Engineer: The target is a DUF3081 family protein from Shewanella.

Target sequence: MNHAINMTQALRVYALVIDKGTKAQDSQQANTQQLNTESDDNSYCYEEMLAWSDYDGYTAYLKYNQVTLTLLFHGKYLLDYPSDAKLAAFIQKLNKLANEVK

Starting nanobody sequence: QVQLVESGGGSVQAGGSLRLSCAASGTVSRIKMMGWFRQAPGKEREGVAALHLNKGETYYADSVKGRFTVSLDNAKNTVYLQMNSLKPEDTALYYCAASYLGLPWVDWLLFAPYWGQGTQVTVSA

The two are predicted to dock like this:
Amino acid sequence: MNHAINMTQALRVYALVIDKGTKAQDSQQANTQQLNTESDDNSYCYEEMLAWSDYDGYTAYLKYNQVTLTLLFHGKYLLDYPSDAKLAAFIQKLNKLANEVK
Amino acid sequence: QVQLVESGGGSVQAGGSLRLSCAASGTVSRIKMMGWFRQAPGKEREGVAALHLNKGETYYADSVKGRFTVSLDNAKNTVYLQMNSLKPEDTALYYCAASYLGLPWVDWLLFAPYWGQGTQVTVSA
């Protein structure tokens, strides 16, 4: 991997998006069919970062510009990305938002 | 955002009981997990108890198992910690904590993002 995801940063960003974001369904601009089809119960968007979880909150997701980070916990995660360039942009976005939380 | 307010701390003699309360406000419908941590003077903060709100699963540190019980009042968005058979080593500042995720216990100990101000519990010999 070119970059390791810091779980603490990812969780800070997840919390930021849930705190400050708007519900994707309420925006009427949420054309993310994958999110609506896979049924998270409360997806939120903040600064183009999308966040959701399964119903119990045991698995968490962050998505930005076609890159999806799945948080599995115990230091484990999955990344789904279409190119190295988009992954690099995702990591930059993640770091930027994590620094907003302090 | 979530705000957490603890209450119920105080002084008690060993063998006694106290009940701590943590009232949550703000984005409470998004909370998936709540629980308690404590920190004694000169020691690192440690987890005490936690509850996953949707499934009702509970977790306890070994040092309090059998003596402390965590519970939830959904109508008041309030989590309780019933502390029985208190010992001097239970003396600490007790913090309520919350997460938007139902974290496994190990991850909860590392990553709980929201905290209250703490309530002092003092147990005299």

Analyst: Every structure and binding effect discussed here is predicted by computation, not measured in a laboratory.

Engineer: Numbering each chain sequentially, does changing the binder's Y to R at position 100 and L to Q at 103 make it stick better?

Analyst: No, predicted binding worsens. In the binder's CDR3 loop, Y100 lies against the target's helical A15, I18 and D19, hydrogen bonding to D19. Arginine forms a salt bridge there but loses A15, while Q103 gives up leucine's packing against target F73. The new charge pair apparently cannot repay the lost nonpolar contact. The start remains the working design.

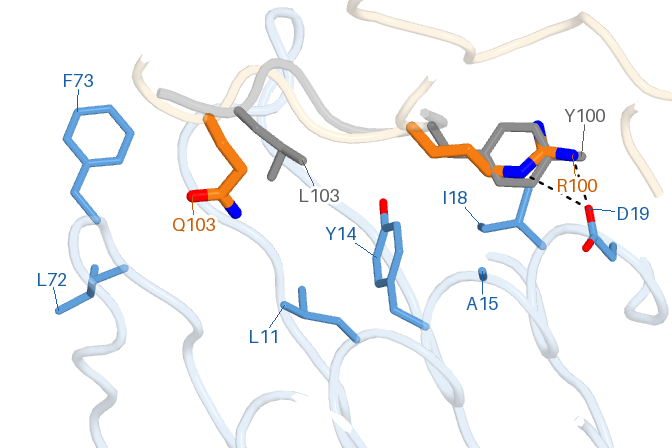
Y to R at 100 and L to Q at 103 near target A15, I18, D19 and F73, with old side chains gray, new ones orange and target residues blue. Dashes in these pictures mark polar contacts in a single prediction; the text follows the consensus of the predictions, so the two can differ.

Engineer: Would L to E at position 110 be a gain or a loss?

Analyst: Neither, by the predictions. This CDR3 leucine has no lasting contact with the target, and glutamate only grazes target T8, which probably explains the tolerance. The substitution is not kept.

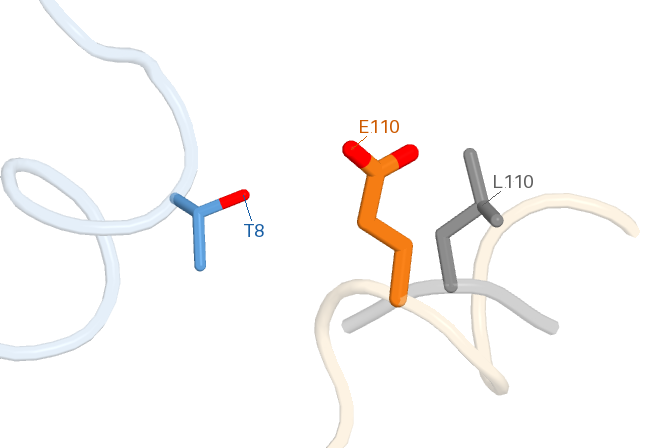
L to E at 110, with target T8.

Engineer: Is the binder worse after E to D at position 57?

Analyst: No, it is predicted to bind about the same. Both acids hydrogen bond from CDR2 to target Y58, so the shorter one seems to reach well enough. E57 stays.

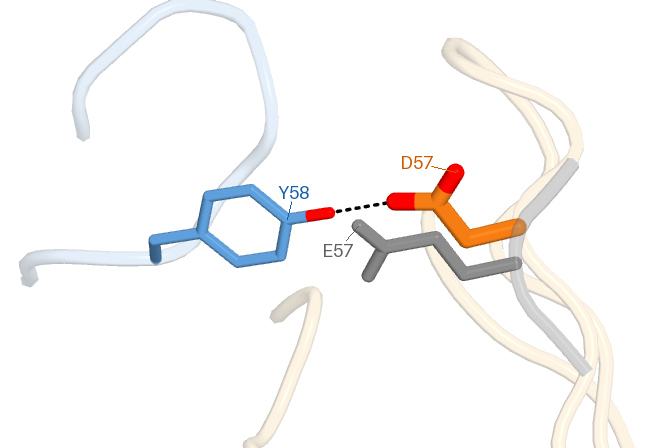
E to D at 57, with target Y58.

Engineer: Does the variant with N to F at position 54 and L to N at 101 bind more tightly than the working design?

Analyst: No, less tightly in the model, so it is dropped. Binder N54, in CDR2, touches target Y55 and hydrogen bonds to its backbone. Phenylalanine cannot make that bond and hardly reaches Y55. Binder L101 nestles among target Y14, G57, A60 and F73, a largely nonpolar site where asparagine retains only Y14. The binder also shifts position, and either substitution could be responsible.

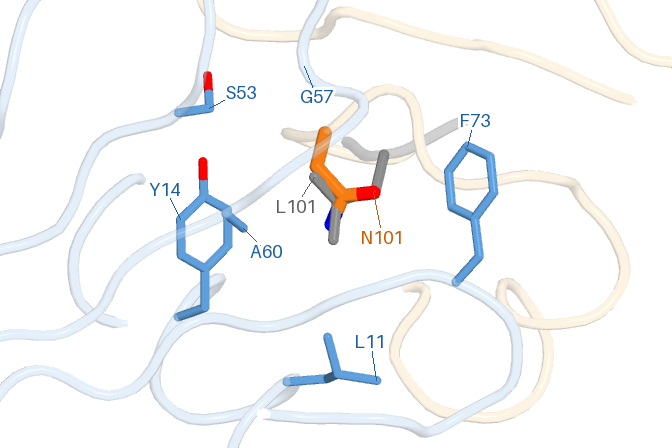
L to N at 101, with target Y14, G57, A60 and F73.

Engineer: Would G to A at position 102 with D to F at 107 be preferred over the working design?

Analyst: No, neither design is predicted to bind better. In CDR3, A102 preserves glycine's backbone hydrogen bond to target G57 and adds contact with Y58. F107 rests against target H74, but loses aspartate's bond to that residue's backbone and its contact with F73. Gains and losses may cancel. Neither substitution is adopted here.

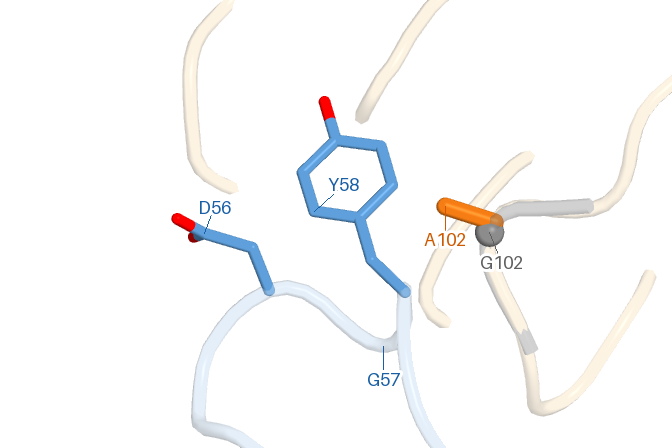
G to A at 102, with target D56, G57 and Y58.

Engineer: Briefly: Y to P at position 100 with D to N at 107, and binding?

Analyst: The pair is predicted to impair it severely and is rejected. No reliable bound arrangement emerges, so new contacts cannot be described. Proline removes the ring and hydroxyl that engage the target helix, and constrains the loop's backbone. That is a plausible cause, though losing the charge at 107 may contribute.

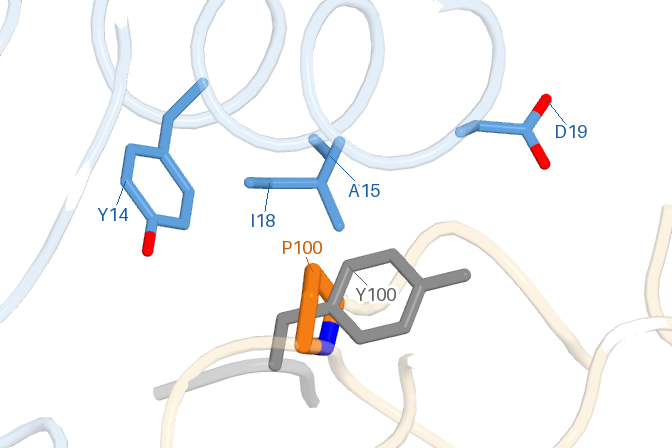
Y to P at 100, with target Y14, A15, I18 and D19.

Engineer: Do L to M at position 101 and L to V at 103 help the binder stick?

Analyst: No, predicted binding gets worse. M101 keeps target Y14 and A60 and adds L11, but loses G57 and F73. The shorter V103 also leaves F73 and only skims Y58. Both replacements are hydrophobic, so shape and reach probably matter too. The leucines stay.

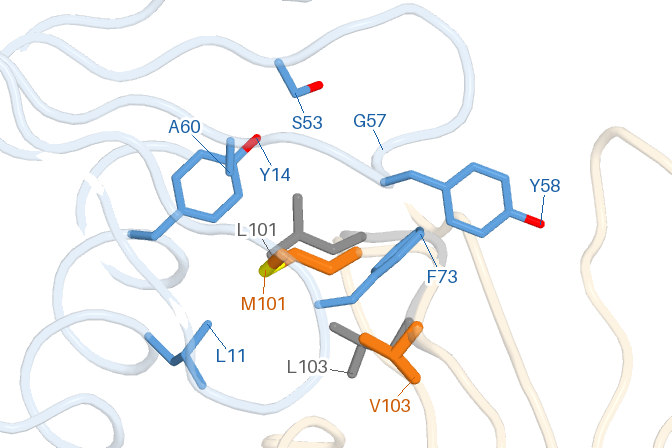
L to M at 101 and L to V at 103, with target L11, Y14, Y58, A60 and F73.

Engineer: Would N to R at position 54 with G to A at 102 be a gain or a loss?

Analyst: A predicted gain, and both enter the working design. R54 still lies against target Y55, trading the backbone hydrogen bond for a salt bridge with target D56, while binder K55 loses its own bridge to D56. A102 keeps its backbone bond and fits against target G57 and Y58. Binder K32 and H52 also gain contact with D56. A closer fit around this target loop may explain the gain, but neither substitution is isolated.

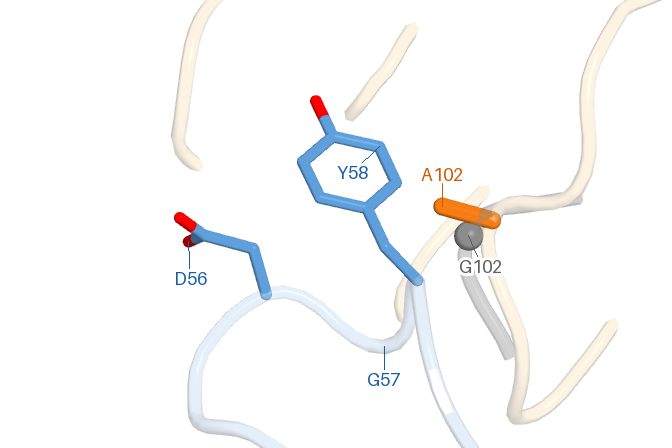
G to A at 102, with target D56, G57 and Y58.

Engineer: Is the binder worse after R to K at position 30 and L to E at 110?

Analyst: No, it is predicted to bind better, and both are carried forward. In CDR1, lysine retains arginine's contacts with target I18 and Y44 and adds a hydrogen bond to the I18 backbone. E110 again only brushes target T8. Since it was neutral alone, lysine is the likelier contributor, although that comparison used an earlier working design.

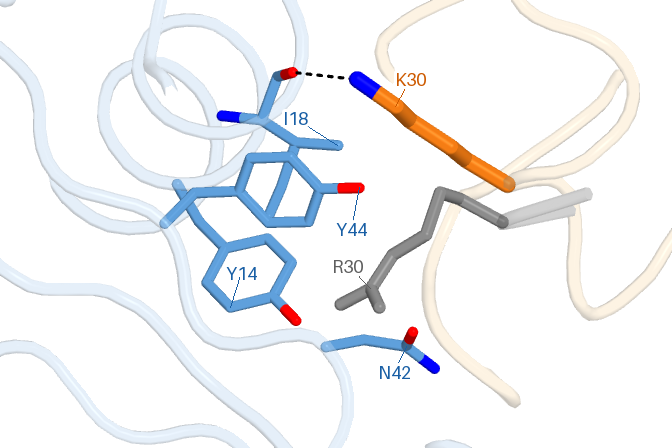
R to K at 30, with target I18, N42 and Y44.

Engineer: Does the variant with L to V at position 103 and Y to N at 114 bind more tightly?

Analyst: No, just as tightly in the predictions. Position 103 exchanges target F73 for L11, so it still has a nonpolar partner. At the end of CDR3, N114 loses tyrosine's hydrogen bond to target D19. That bond may be dispensable, or offset by small changes elsewhere. The working design is unchanged.

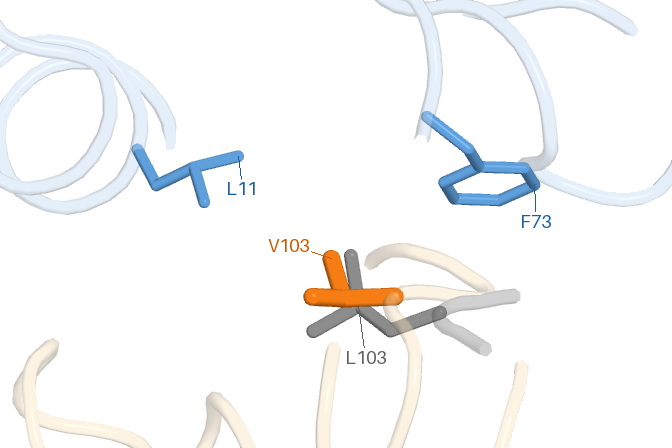
L to V at 103, with target L11 and F73.

Engineer: Would Y to W at position 100 with V to D at 106 be preferred for engaging the target?

Analyst: No, the working design is predicted to bind better and stays. Tryptophan covers target A15, I18 and D19 and reaches Y14, but lacks tyrosine's hydrogen bond to D19. Binder Y114 loses its bond to D19 too. A larger ring may not replace those bonds. Neither residue at CDR3 position 106 contacts the target consistently, though the added charge could act indirectly.

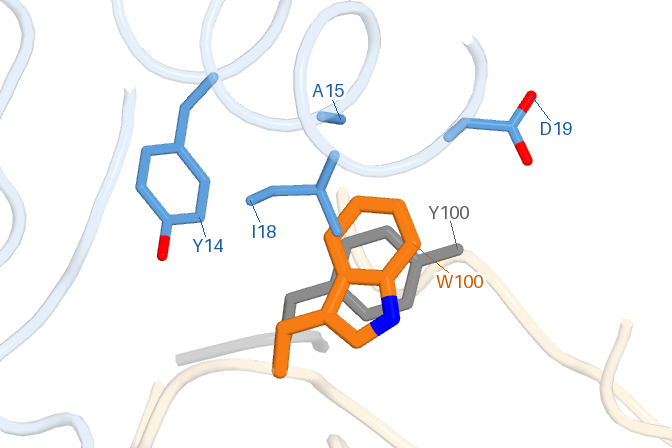
Y to W at 100, with target Y14, A15, I18 and D19.

Engineer: Briefly: A to F at position 112, and binding?

Analyst: It improves predicted binding and joins the working design. The contacts do not explain why: neither residue at this CDR3 position holds onto the target, and neighboring binder F111 loses touch with target T8. The ring might support the loop's shape, but that is conjecture.

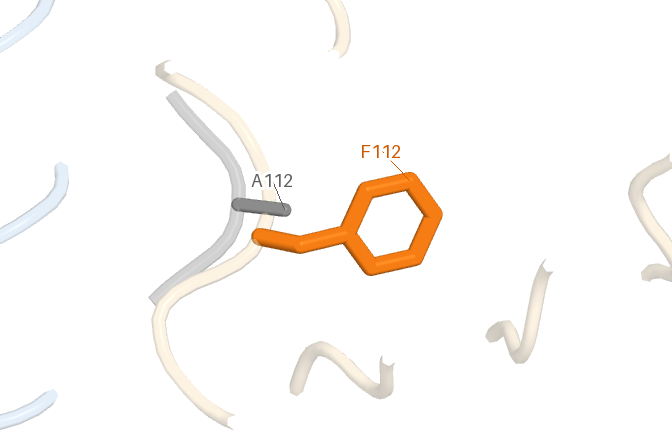
A to F at 112, with no target residue close enough to draw.

Engineer: Do R to S at position 54 and Y to W at 100 make the binder stick better?

Analyst: No, predicted binding is much worse, and both are discarded. Serine scarcely reaches target Y55 or D56, and arginine's salt bridge disappears, although binder K55 regains one with D56. W100 again covers the helix without hydrogen bonding to target D19. Weakening two separate attachment points could explain the large drop.

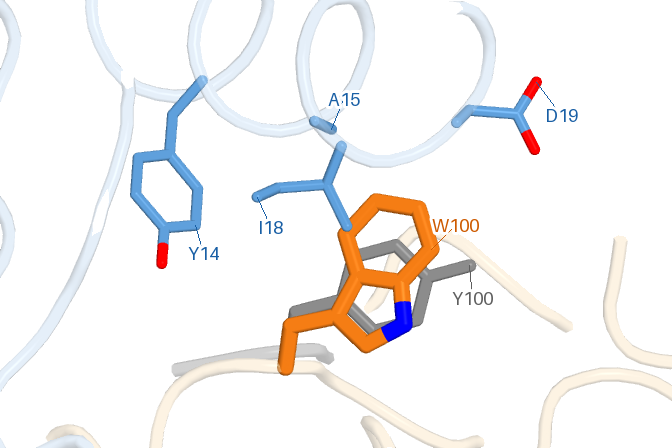
Y to W at 100, with target Y14, A15, I18 and D19.

Engineer: Would Y to T at position 100 with L to D at 103 be a gain or a loss?

Analyst: A large predicted loss, so neither is kept. Threonine is too short to reproduce tyrosine's helix contacts or its bond to target D19. L103, which now sits against target Y58, L71 and L72, becomes an aspartate that touches F73 and hydrogen bonds to the H74 backbone. That bond seems poor compensation for giving up two areas of hydrophobic packing.

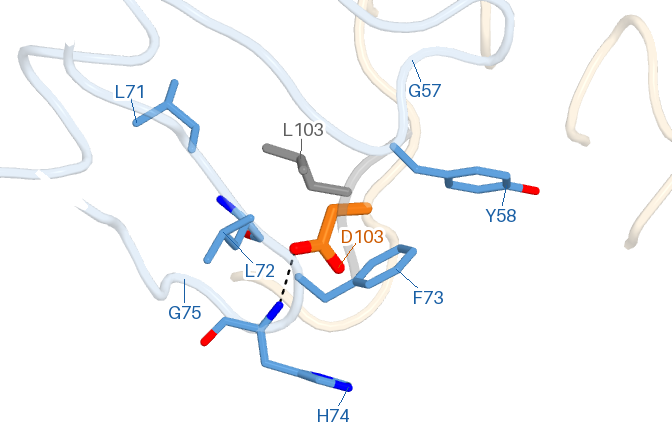
L to D at 103, with target Y58, L71, L72, F73 and H74.

Engineer: Is the binder worse after L to H at position 101 and P to S at 104?

Analyst: Yes, it binds worse in the model, and the pair is dropped. Histidine touches target L11 and Y14 but loses leucine's contacts with G57 and A60. Binder P104 rests on target F73 and forms a backbone hydrogen bond with H74, whereas serine only glances off both. Proline's rigidity may help present that stretch of CDR3.

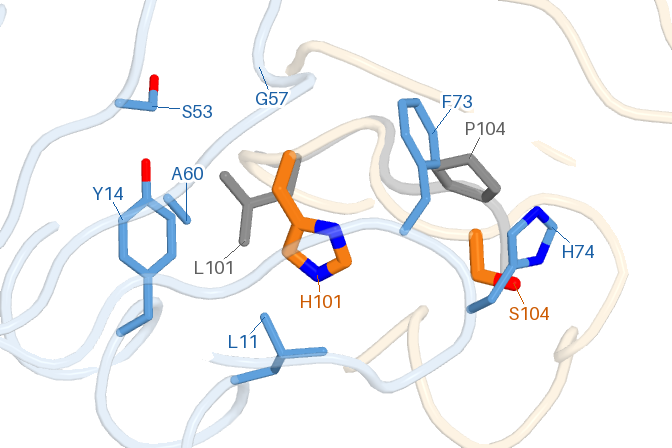
L to H at 101 and P to S at 104, with target L11, Y14, A60, F73 and H74.

Engineer: Does the variant with L to N at position 101 and P to Q at 104 bind more tightly?

Analyst: No, less tightly by prediction, so the working design stands. N101 makes only faint contact in leucine's site. Q104 touches target L11, abandoning F73 and the H74 backbone bond. Polar replacements again appear to fit these positions poorly, though their separate costs are unknown.

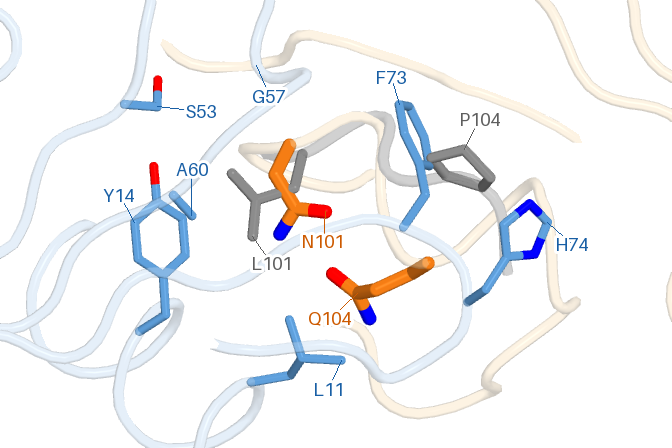
L to N at 101 and P to Q at 104, with target L11, Y14, A60, F73 and H74.

Engineer: Which design is best overall?

Analyst: The working design, with R to K at position 30, N to R at 54, G to A at 102, L to E at 110 and A to F at 112. It is predicted to bind far better than the start, with a confidently modelled interface.

Final sequence: QVQLVESGGGSVQAGGSLRLSCAASGTVSKIKMMGWFRQAPGKEREGVAALHLRKGETYYADSVKGRFTVSLDNAKNTVYLQMNSLKPEDTALYYCAASYLALPWVDWLEFFPYWGQGTQVTVSA

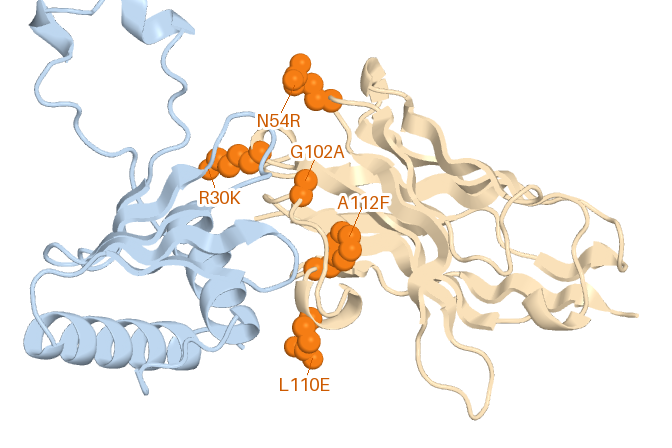
The final complex, with the target pale blue, the binder pale orange and side chains that differ from the start as orange spheres.

Engineer: What does this target want from a binder?

Analyst: The predictions favor a largely nonpolar CDR3 surface secured by hydrogen bonds. Binder Y100 supplies a ring for target A15 and I18 and a hydroxyl for D19. L101 fits against target Y14, G57 and A60. A small A102 and a rigid P104 accompany backbone bonds to target G57 and H74, while 103 suits a hydrophobic side chain.

Around that core, they favor long positive side chains: binder R54 beside target Y55 and D56, and K30 against target I18 and Y44. Binder F112 is favored for unclear reasons, while 57 accepts either acid and 110 accepts leucine or glutamate.

They discourage replacing Y100 or L101, even with similar residues, putting polar side chains at 103 or 104, and shortening R54 to serine. Those warnings all come from paired substitutions, so each position's individual weight remains an inference.